User: The target is a SpoVT-AbrB domain-containing protein from Thermoprotei.

Target sequence: MTRRVEKRLRIRRTSVVPPGQVRLNPKTIKYLKLDDKVEIVIAGKKRLILKVLSMDDIPENEVWGNEKEMREYGIADYTIATCRAPLKSHEVTKREA

Starting nanobody: QVQLQESGGGLVQAGGSLRLSCAVSGITISLYSMYWYRQAPGKQRELVAIIQKSGTTLYADSAKGRFTISRDNTKNTVYLQMDNLKPEDTAVYYCNARRGPANYWGQGTQVTVSS

This is the structural model for those sequences.
């Protein structure tokens, strides 16, 4: 049994990031052992799985997401979220918290 | 001592062009990702354009097709070419340099676009 590596990151909303993806520092991607997606958990209620791409020199403690998409999810700029690699299959049916 | 000094702002008619410059001293810009932000009165500061250390550029939706970020490493200067300007582009424009924990800001230059 292995626990997923997690990191608390500050969400930044910007239109330079297209919908459906987030941008992370390459060091953060490596630390979290991410492949092509990241799981973002807010306040233990809202859970998102988004495509991840790297962006050089973005602060290691930040995750950048699309301005409009984050607003539609009800996520304020500067929100702190727990980020981690998604479970491989998401095989368990989850109730929304 | 690190200094980022913006220039090239001013008053311009809608449809016109301006070229902003950010002259940098105290750091070597080729080692940094360089950013342009803007802030209109009563609005949040927003990211306009990025030129990454690699040379890759990214643009906000409001800037795509009209603005071009570039840099001249020999002059240690970053540029923002702004074409087809609109009144909604009126703002103070800020240059920003980042590398790891380093984060430096300029003082800004006013751009005013009249209709």
């Amino acid at each position: 049994m292995t626990r997923r590596v997690e990191k608390r990151l500050r969400i930044r909303r910007t239109s330079v990031v297209p919908p459906g993806q987030v941008r992370l520092n390459p060091k953060t991607i490596k630390y979290l052992k991410l492949d092509d997606k990241v799981e973002i958990v807010i306040a233990g209620k809202k859970r998102l799985i988004l495509k991840v791409l790297s962006m050089d020199d973005i602060p290691e403690n930040e995750v950048w997401g699309n301005e409009k998409e984050m607003r539609e999810y009800g996520i304020a700029d500067y929100t702190i979220a727990t980020c981690r690699a998604p479970l491989k299959s998401h095989e368990v049916t989850k109730r929304e918290a | 001592q690190v200094q980022l000094q913006e220039s090239g702002g001013g008053l311009v008619q809608a449809g016109g062009s301006l070229r902003l410059s950010c002259a940098v001293s105290g750091i070597t810009i080729s080692l940094y990702s360089m950013y342009w932000y803007r802030q209109a009165p009563g609005k949040q500061r927003e990211l306009v354009a990025i030129i990454q250390k690699s040379g890759t550029t990214l643009y906000a939706d409001s800037a795509k097709g009209r603005f071009t970020i570039s840099r001249d490493n020999t002059k240690n200067t970053v540029y923002l070419q702004m074409d087809n300007l609109k009144p909604e582009d009126t703002a103070v424009y800020y240059c920003n340099a980042r590398r790891g924990p380093a984060n430096y800001w300029g003082q800004g230059t006013q751009v005013t676009v009249s209709s």

Advisor: All structures and binding outcomes here are computed predictions, not laboratory measurements.

User: Numbering each chain sequentially, what happens with the nanobody swaps S54->T in CDR2 and R98->G in CDR3?

Advisor: The design ranks lower than the start, which remains the parent sequence. Binder S54 has no stable contact, while R98 grazes target D57 and P59. The variant has no reliable pose, so its contacts are unknown, but losing a positive charge beside an acidic loop may hurt.

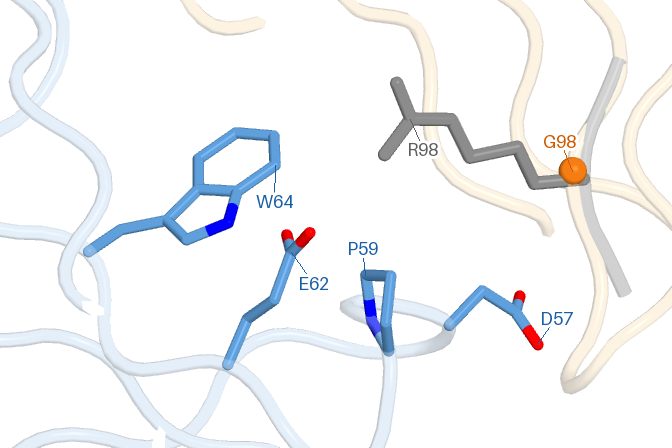
R98->G overlaid on the parent's pose near target D57, P59, E62 and W64, with the old side chain gray, the new orange and the target blue. Only one of the repeated predictions is pictured each time, with dashes for its possible hydrogen bonds; the discussion ignores those that don't recur across predictions.

User: What about Y59->F in CDR2 with G100->E in CDR3?

Advisor: It ranks about level, and neither swap is kept. Phenylalanine brushes target S15 and V16 just as tyrosine does, suggesting the hydroxyl matters little. E100 rests against target P59, where glycine only skims D57, and binder K53 gains a salt bridge to D57, without a net benefit.

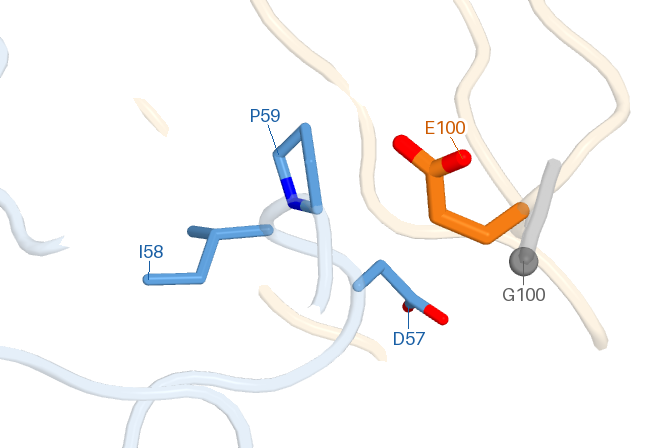
G100->E beside target D57, I58 and P59.

User: And S33->G in CDR1 with L58->I in CDR2?

Advisor: This pair ranks lower and is dropped. In the parent, S33 hydrogen-bonds to target D57, and L58 lightly touches target R23 and M55. Glycine has no hydroxyl for that bond, and isoleucine branches closer to the backbone. Either could explain why the variant's placement is uncertain.

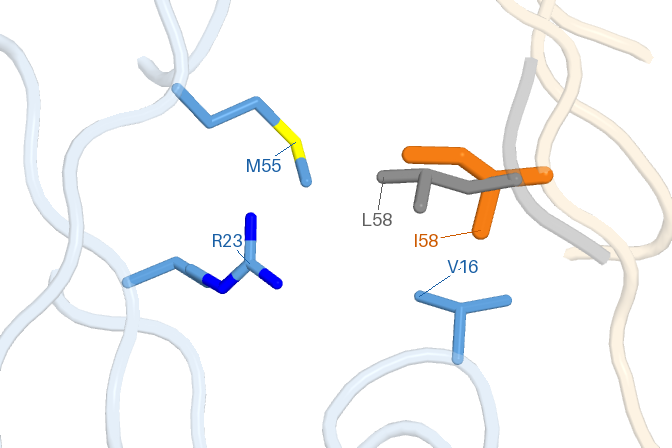
L58->I near target V16, R23 and M55.

User: How does Y35->R in CDR1 fare with S54->G?

Advisor: Lower than the parent sequence, with no dependable pose. Binder Y35 lies at the edge of target M55, D57 and W64, and the two hydrophobic residues may suit a ring better than a charge. S54 has no lasting contact to lose, though glycine could loosen its loop.

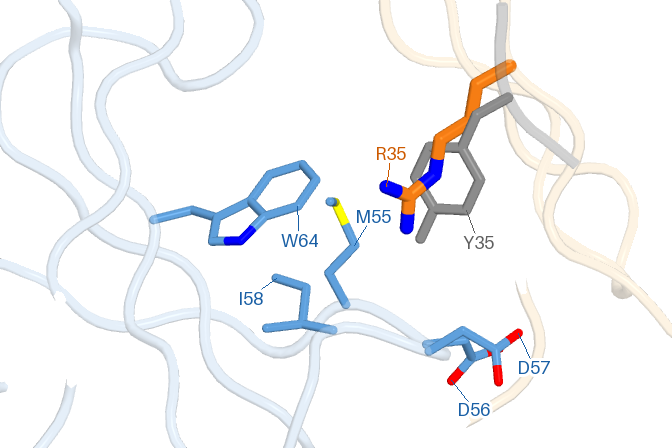
Y35->R near target M55, D56, D57, I58 and W64.

User: What do P101->R and A102->T do in CDR3?

Advisor: The ranking is essentially unchanged, so the parent stays. Neither original residue holds onto the target. R101 just reaches target E60 and T102 makes no regular contact, so this stretch seems peripheral.

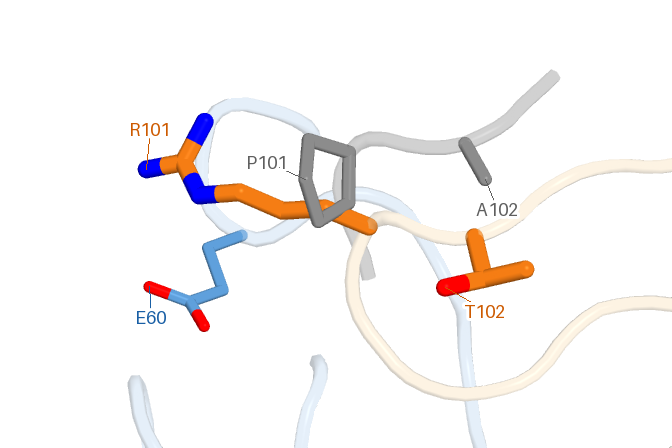
P101->R and A102->T with target E60.

User: What about Y32->L in CDR1 and I50->H in CDR2?

Advisor: That design ranks far lower and is set aside. Binder Y32 has no settled contact, but I50 packs against target M55. A polar ring may be a poor substitute beside methionine, although the variant gives no trustworthy pose to confirm it.

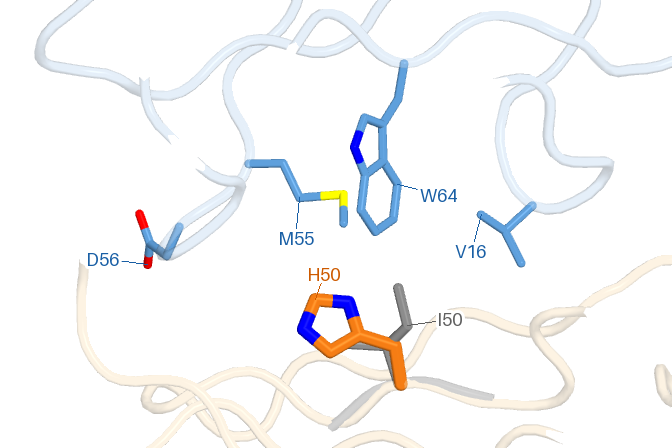
I50->H overlaid on the parent's pose near target V16, M55, D56 and W64.

User: And Y35->W with L58->G?

Advisor: It ranks lower, leaving the start as parent. Both original residues border target M55, and the variant cannot be placed reliably. Tryptophan may be too bulky, while glycine removes a hydrophobic side chain altogether.

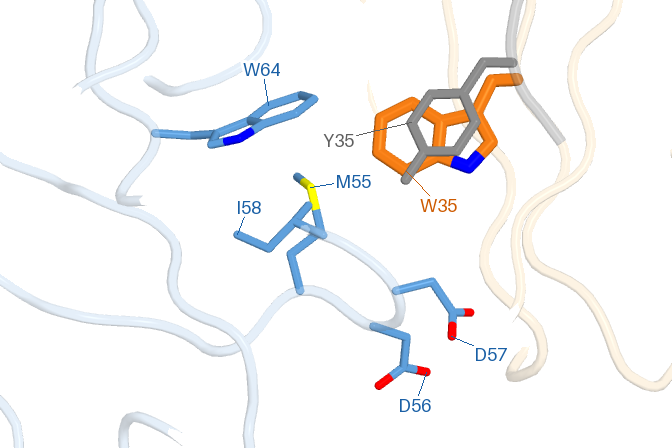
Y35->W near target M55, D56, D57, I58 and W64.

User: What happens with K53->R in CDR2 alongside G100->E?

Advisor: This design ranks higher and becomes the parent sequence. Where K53 has no consistent contact, R53 forms salt bridges with target D56 and D57, plausibly because its broad charged group can span neighboring carboxylates. E100 packs against target P59 and hydrogen-bonds to the backbone of E60. G100->E brings no gain when paired with Y59->F, which points toward the arginine without isolating it.

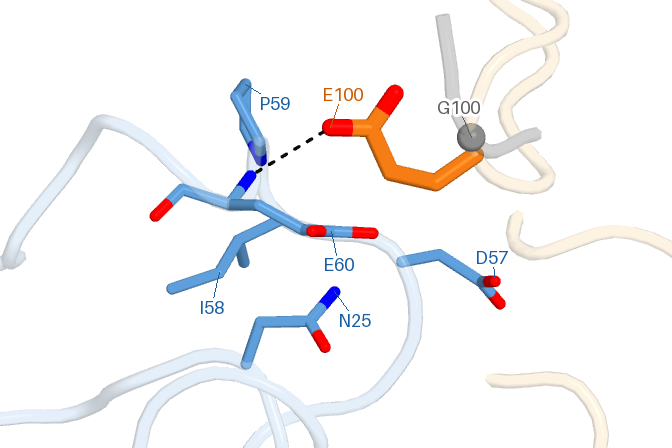
G100->E near target N25, D57, I58, P59 and E60.

User: How about L58->I with Y59->R?

Advisor: The pair ranks lower than the new parent and is discarded. Binder L58 now packs against target M55, whereas isoleucine shifts to V16. R59 still skims V16 but loses tyrosine's light touch on S15. Weaker coverage of the methionine is one possible cause.

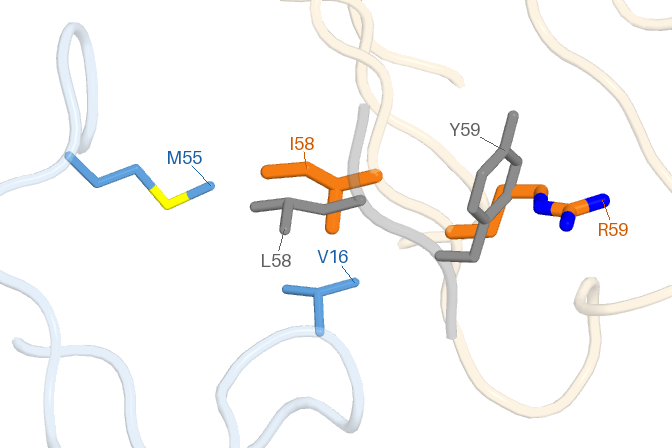
L58->I and Y59->R with target V16 and M55.

User: What does Y32->L do together with I50->V?

Advisor: It ranks higher, and both swaps carry forward. The smaller V50 still packs against target M55, and L32 now grazes D57. Binder S33 and Y35 gain hydrogen bonds to the backbone of target D56, and R53 packs against that residue, so smaller side chains may let the loop settle closer. Since Y32->L appears in both designs, valine evidently suits position 50 better than histidine.

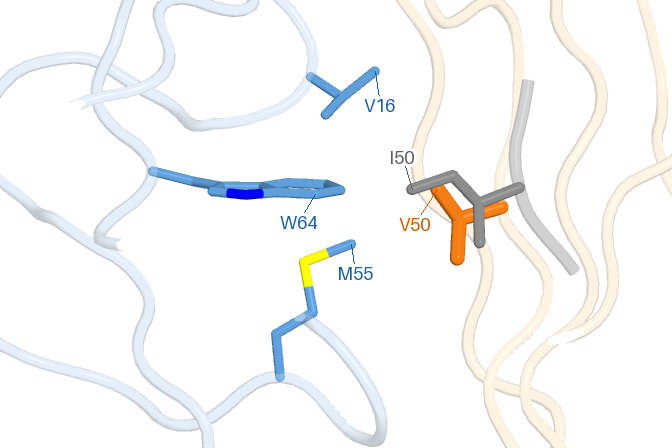
I50->V near target V16, M55 and W64.

User: And the reversions L32->Y and E100->G?

Advisor: Together they rank lower, so L32 and E100 stay. Y32 loses the slight contact with target D57. G100 bonds to D57 through its backbone but gives up glutamate's packing on P59 and E60 and its bond to the E60 backbone. Binder R98 moves from W64 to P59, and S33 loses its bond to D56. These losses seem to outweigh removing a negative charge beside E60.

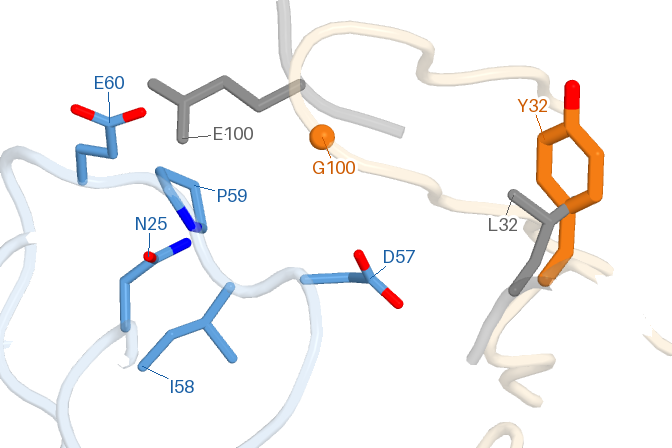
E100->G and L32->Y near target N25, D57, I58, P59 and E60.

User: What about I29->V in CDR1 and P101->S in CDR3?

Advisor: The result ranks higher, making it the parent sequence. Neither position has a steady target contact before or after, so the effect is probably indirect, perhaps through loop shape. Binder Y35 gains packing on target M55, Q52 gains packing on D56, and the R53 backbone bonds to D56. Meanwhile, the S33 bond to D56 disappears, as does packing of R98 on W64 and E100 on P59.

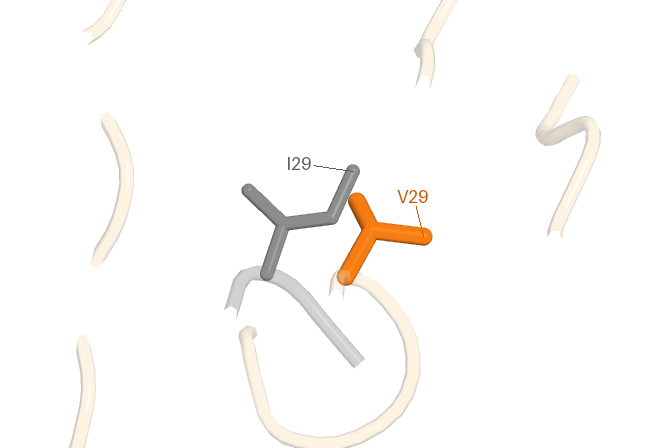
I29->V, with no target residue close enough to draw.

User: How do Q52->N in CDR2 and R99->N in CDR3 fare?

Advisor: They rank far lower and are not adopted. Binder Q52 packs against target D56 and hydrogen-bonds to its backbone, while R99 only brushes D57. No convincing pose emerges. Asparagine may be too short at 52, and at 99 it removes a positive charge near the acidic loop.

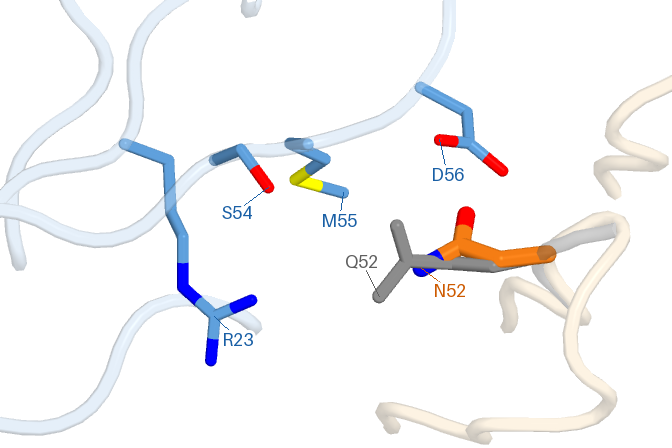
Q52->N overlaid on the parent's pose near target R23, S54, M55 and D56.

User: And Y35->N with R98->H?

Advisor: Far lower than the parent, with the pose unresolved. Binder Y35 packs against target M55 and W64 and bonds to the D56 backbone, a combination asparagine is probably too small to supply. Histidine also shortens the side chain lying against target D57 and largely removes its charge.

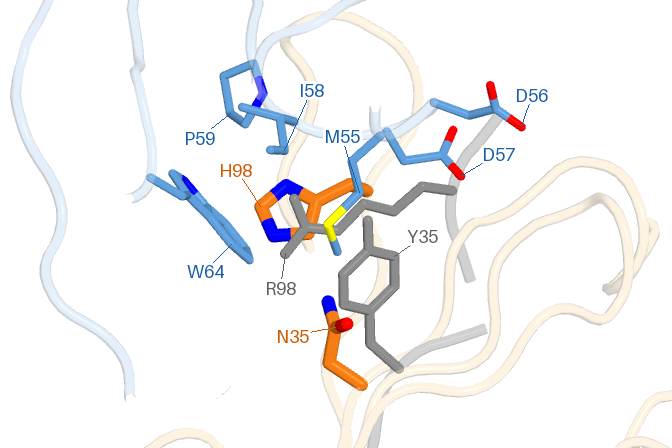
Y35->N and R98->H near target M55, D56, D57, I58, P59 and W64.

User: What happens with Y35->V and Y59->L?

Advisor: This design also ranks far lower, and the parent stands. V35 keeps none of tyrosine's contacts, while L59 still grazes target S15 and V16. Binder S33 loses its bond to D57 and V50 its packing on M55, although Q52 picks up M55. The pattern suggests that position 35 is the main cost.

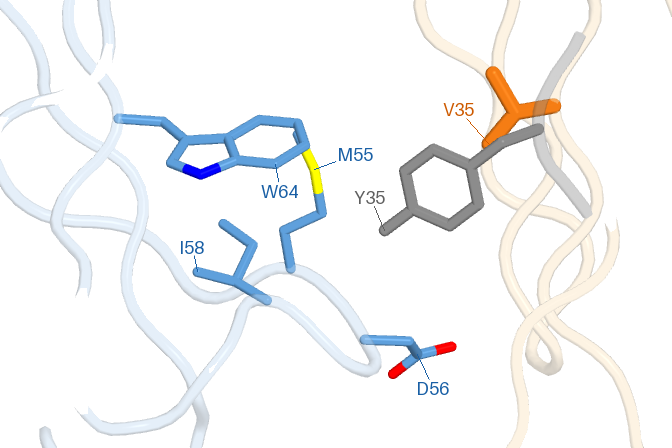
Y35->V near target M55, D56, I58 and W64.

User: What about Q52->E with R98->L?

Advisor: It ranks far lower and is dropped. E52 cannot donate glutamine's hydrogen bond and puts a negative charge beside target D56. L98 still packs against D57 but offers no positive charge. Binder Y35 loses its packing on M55, and R53 its backbone bond to D56. Both swaps plausibly worsen the charge match.

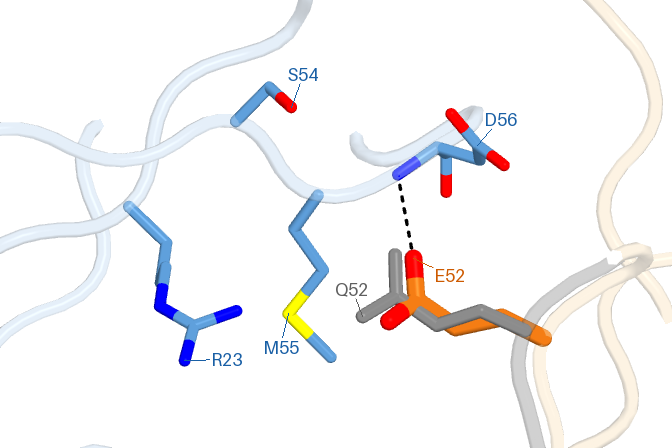
Q52->E near target R23, S54, M55 and D56.

User: Which design is best overall?

Advisor: The one carrying I29->V, Y32->L, I50->V, K53->R, G100->E and P101->S. It ranks far higher than the start, and its interface is predicted with confidence.

Final sequence: QVQLQESGGGLVQAGGSLRLSCAVSGITVSLLSMYWYRQAPGKQRELVAVIQRSGTTLYADSAKGRFTISRDNTKNTVYLQMDNLKPEDTAVYYCNARRESANYWGQGTQVTVSS

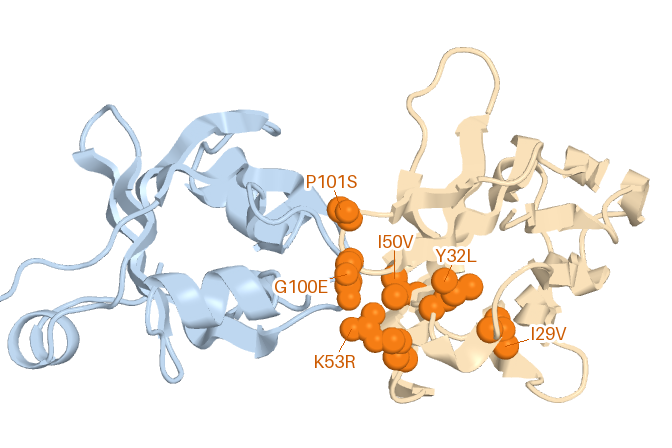
The whole final complex, with the target pale blue, the binder pale orange and the changed side chains as orange spheres.

User: What does this target want from a binder?

Advisor: The predictions favor polar and positive partners for the target's acidic D56 and D57. Binder R53 forms salt bridges to both, and neutral Q52 bonds to the D56 backbone. S33 and the backbone of E100 bond to D57, and R98 lies against it.

Next to that pair, they favor hydrophobic cover for target M55 from binder V50, L58 and Y35. Tyrosine seems especially well suited, since it also packs against W64 and bonds to the D56 backbone. In the framework, binder L47 covers target V16 and W64, and D61 bonds to S15, though neither is varied here.

The predictions argue against replacing Y35, L58 or R98, removing the S33 hydroxyl, placing histidine at 50, or making position 52 shorter or acidic. Because every swap comes in a pair, these cautions about single positions remain inferences.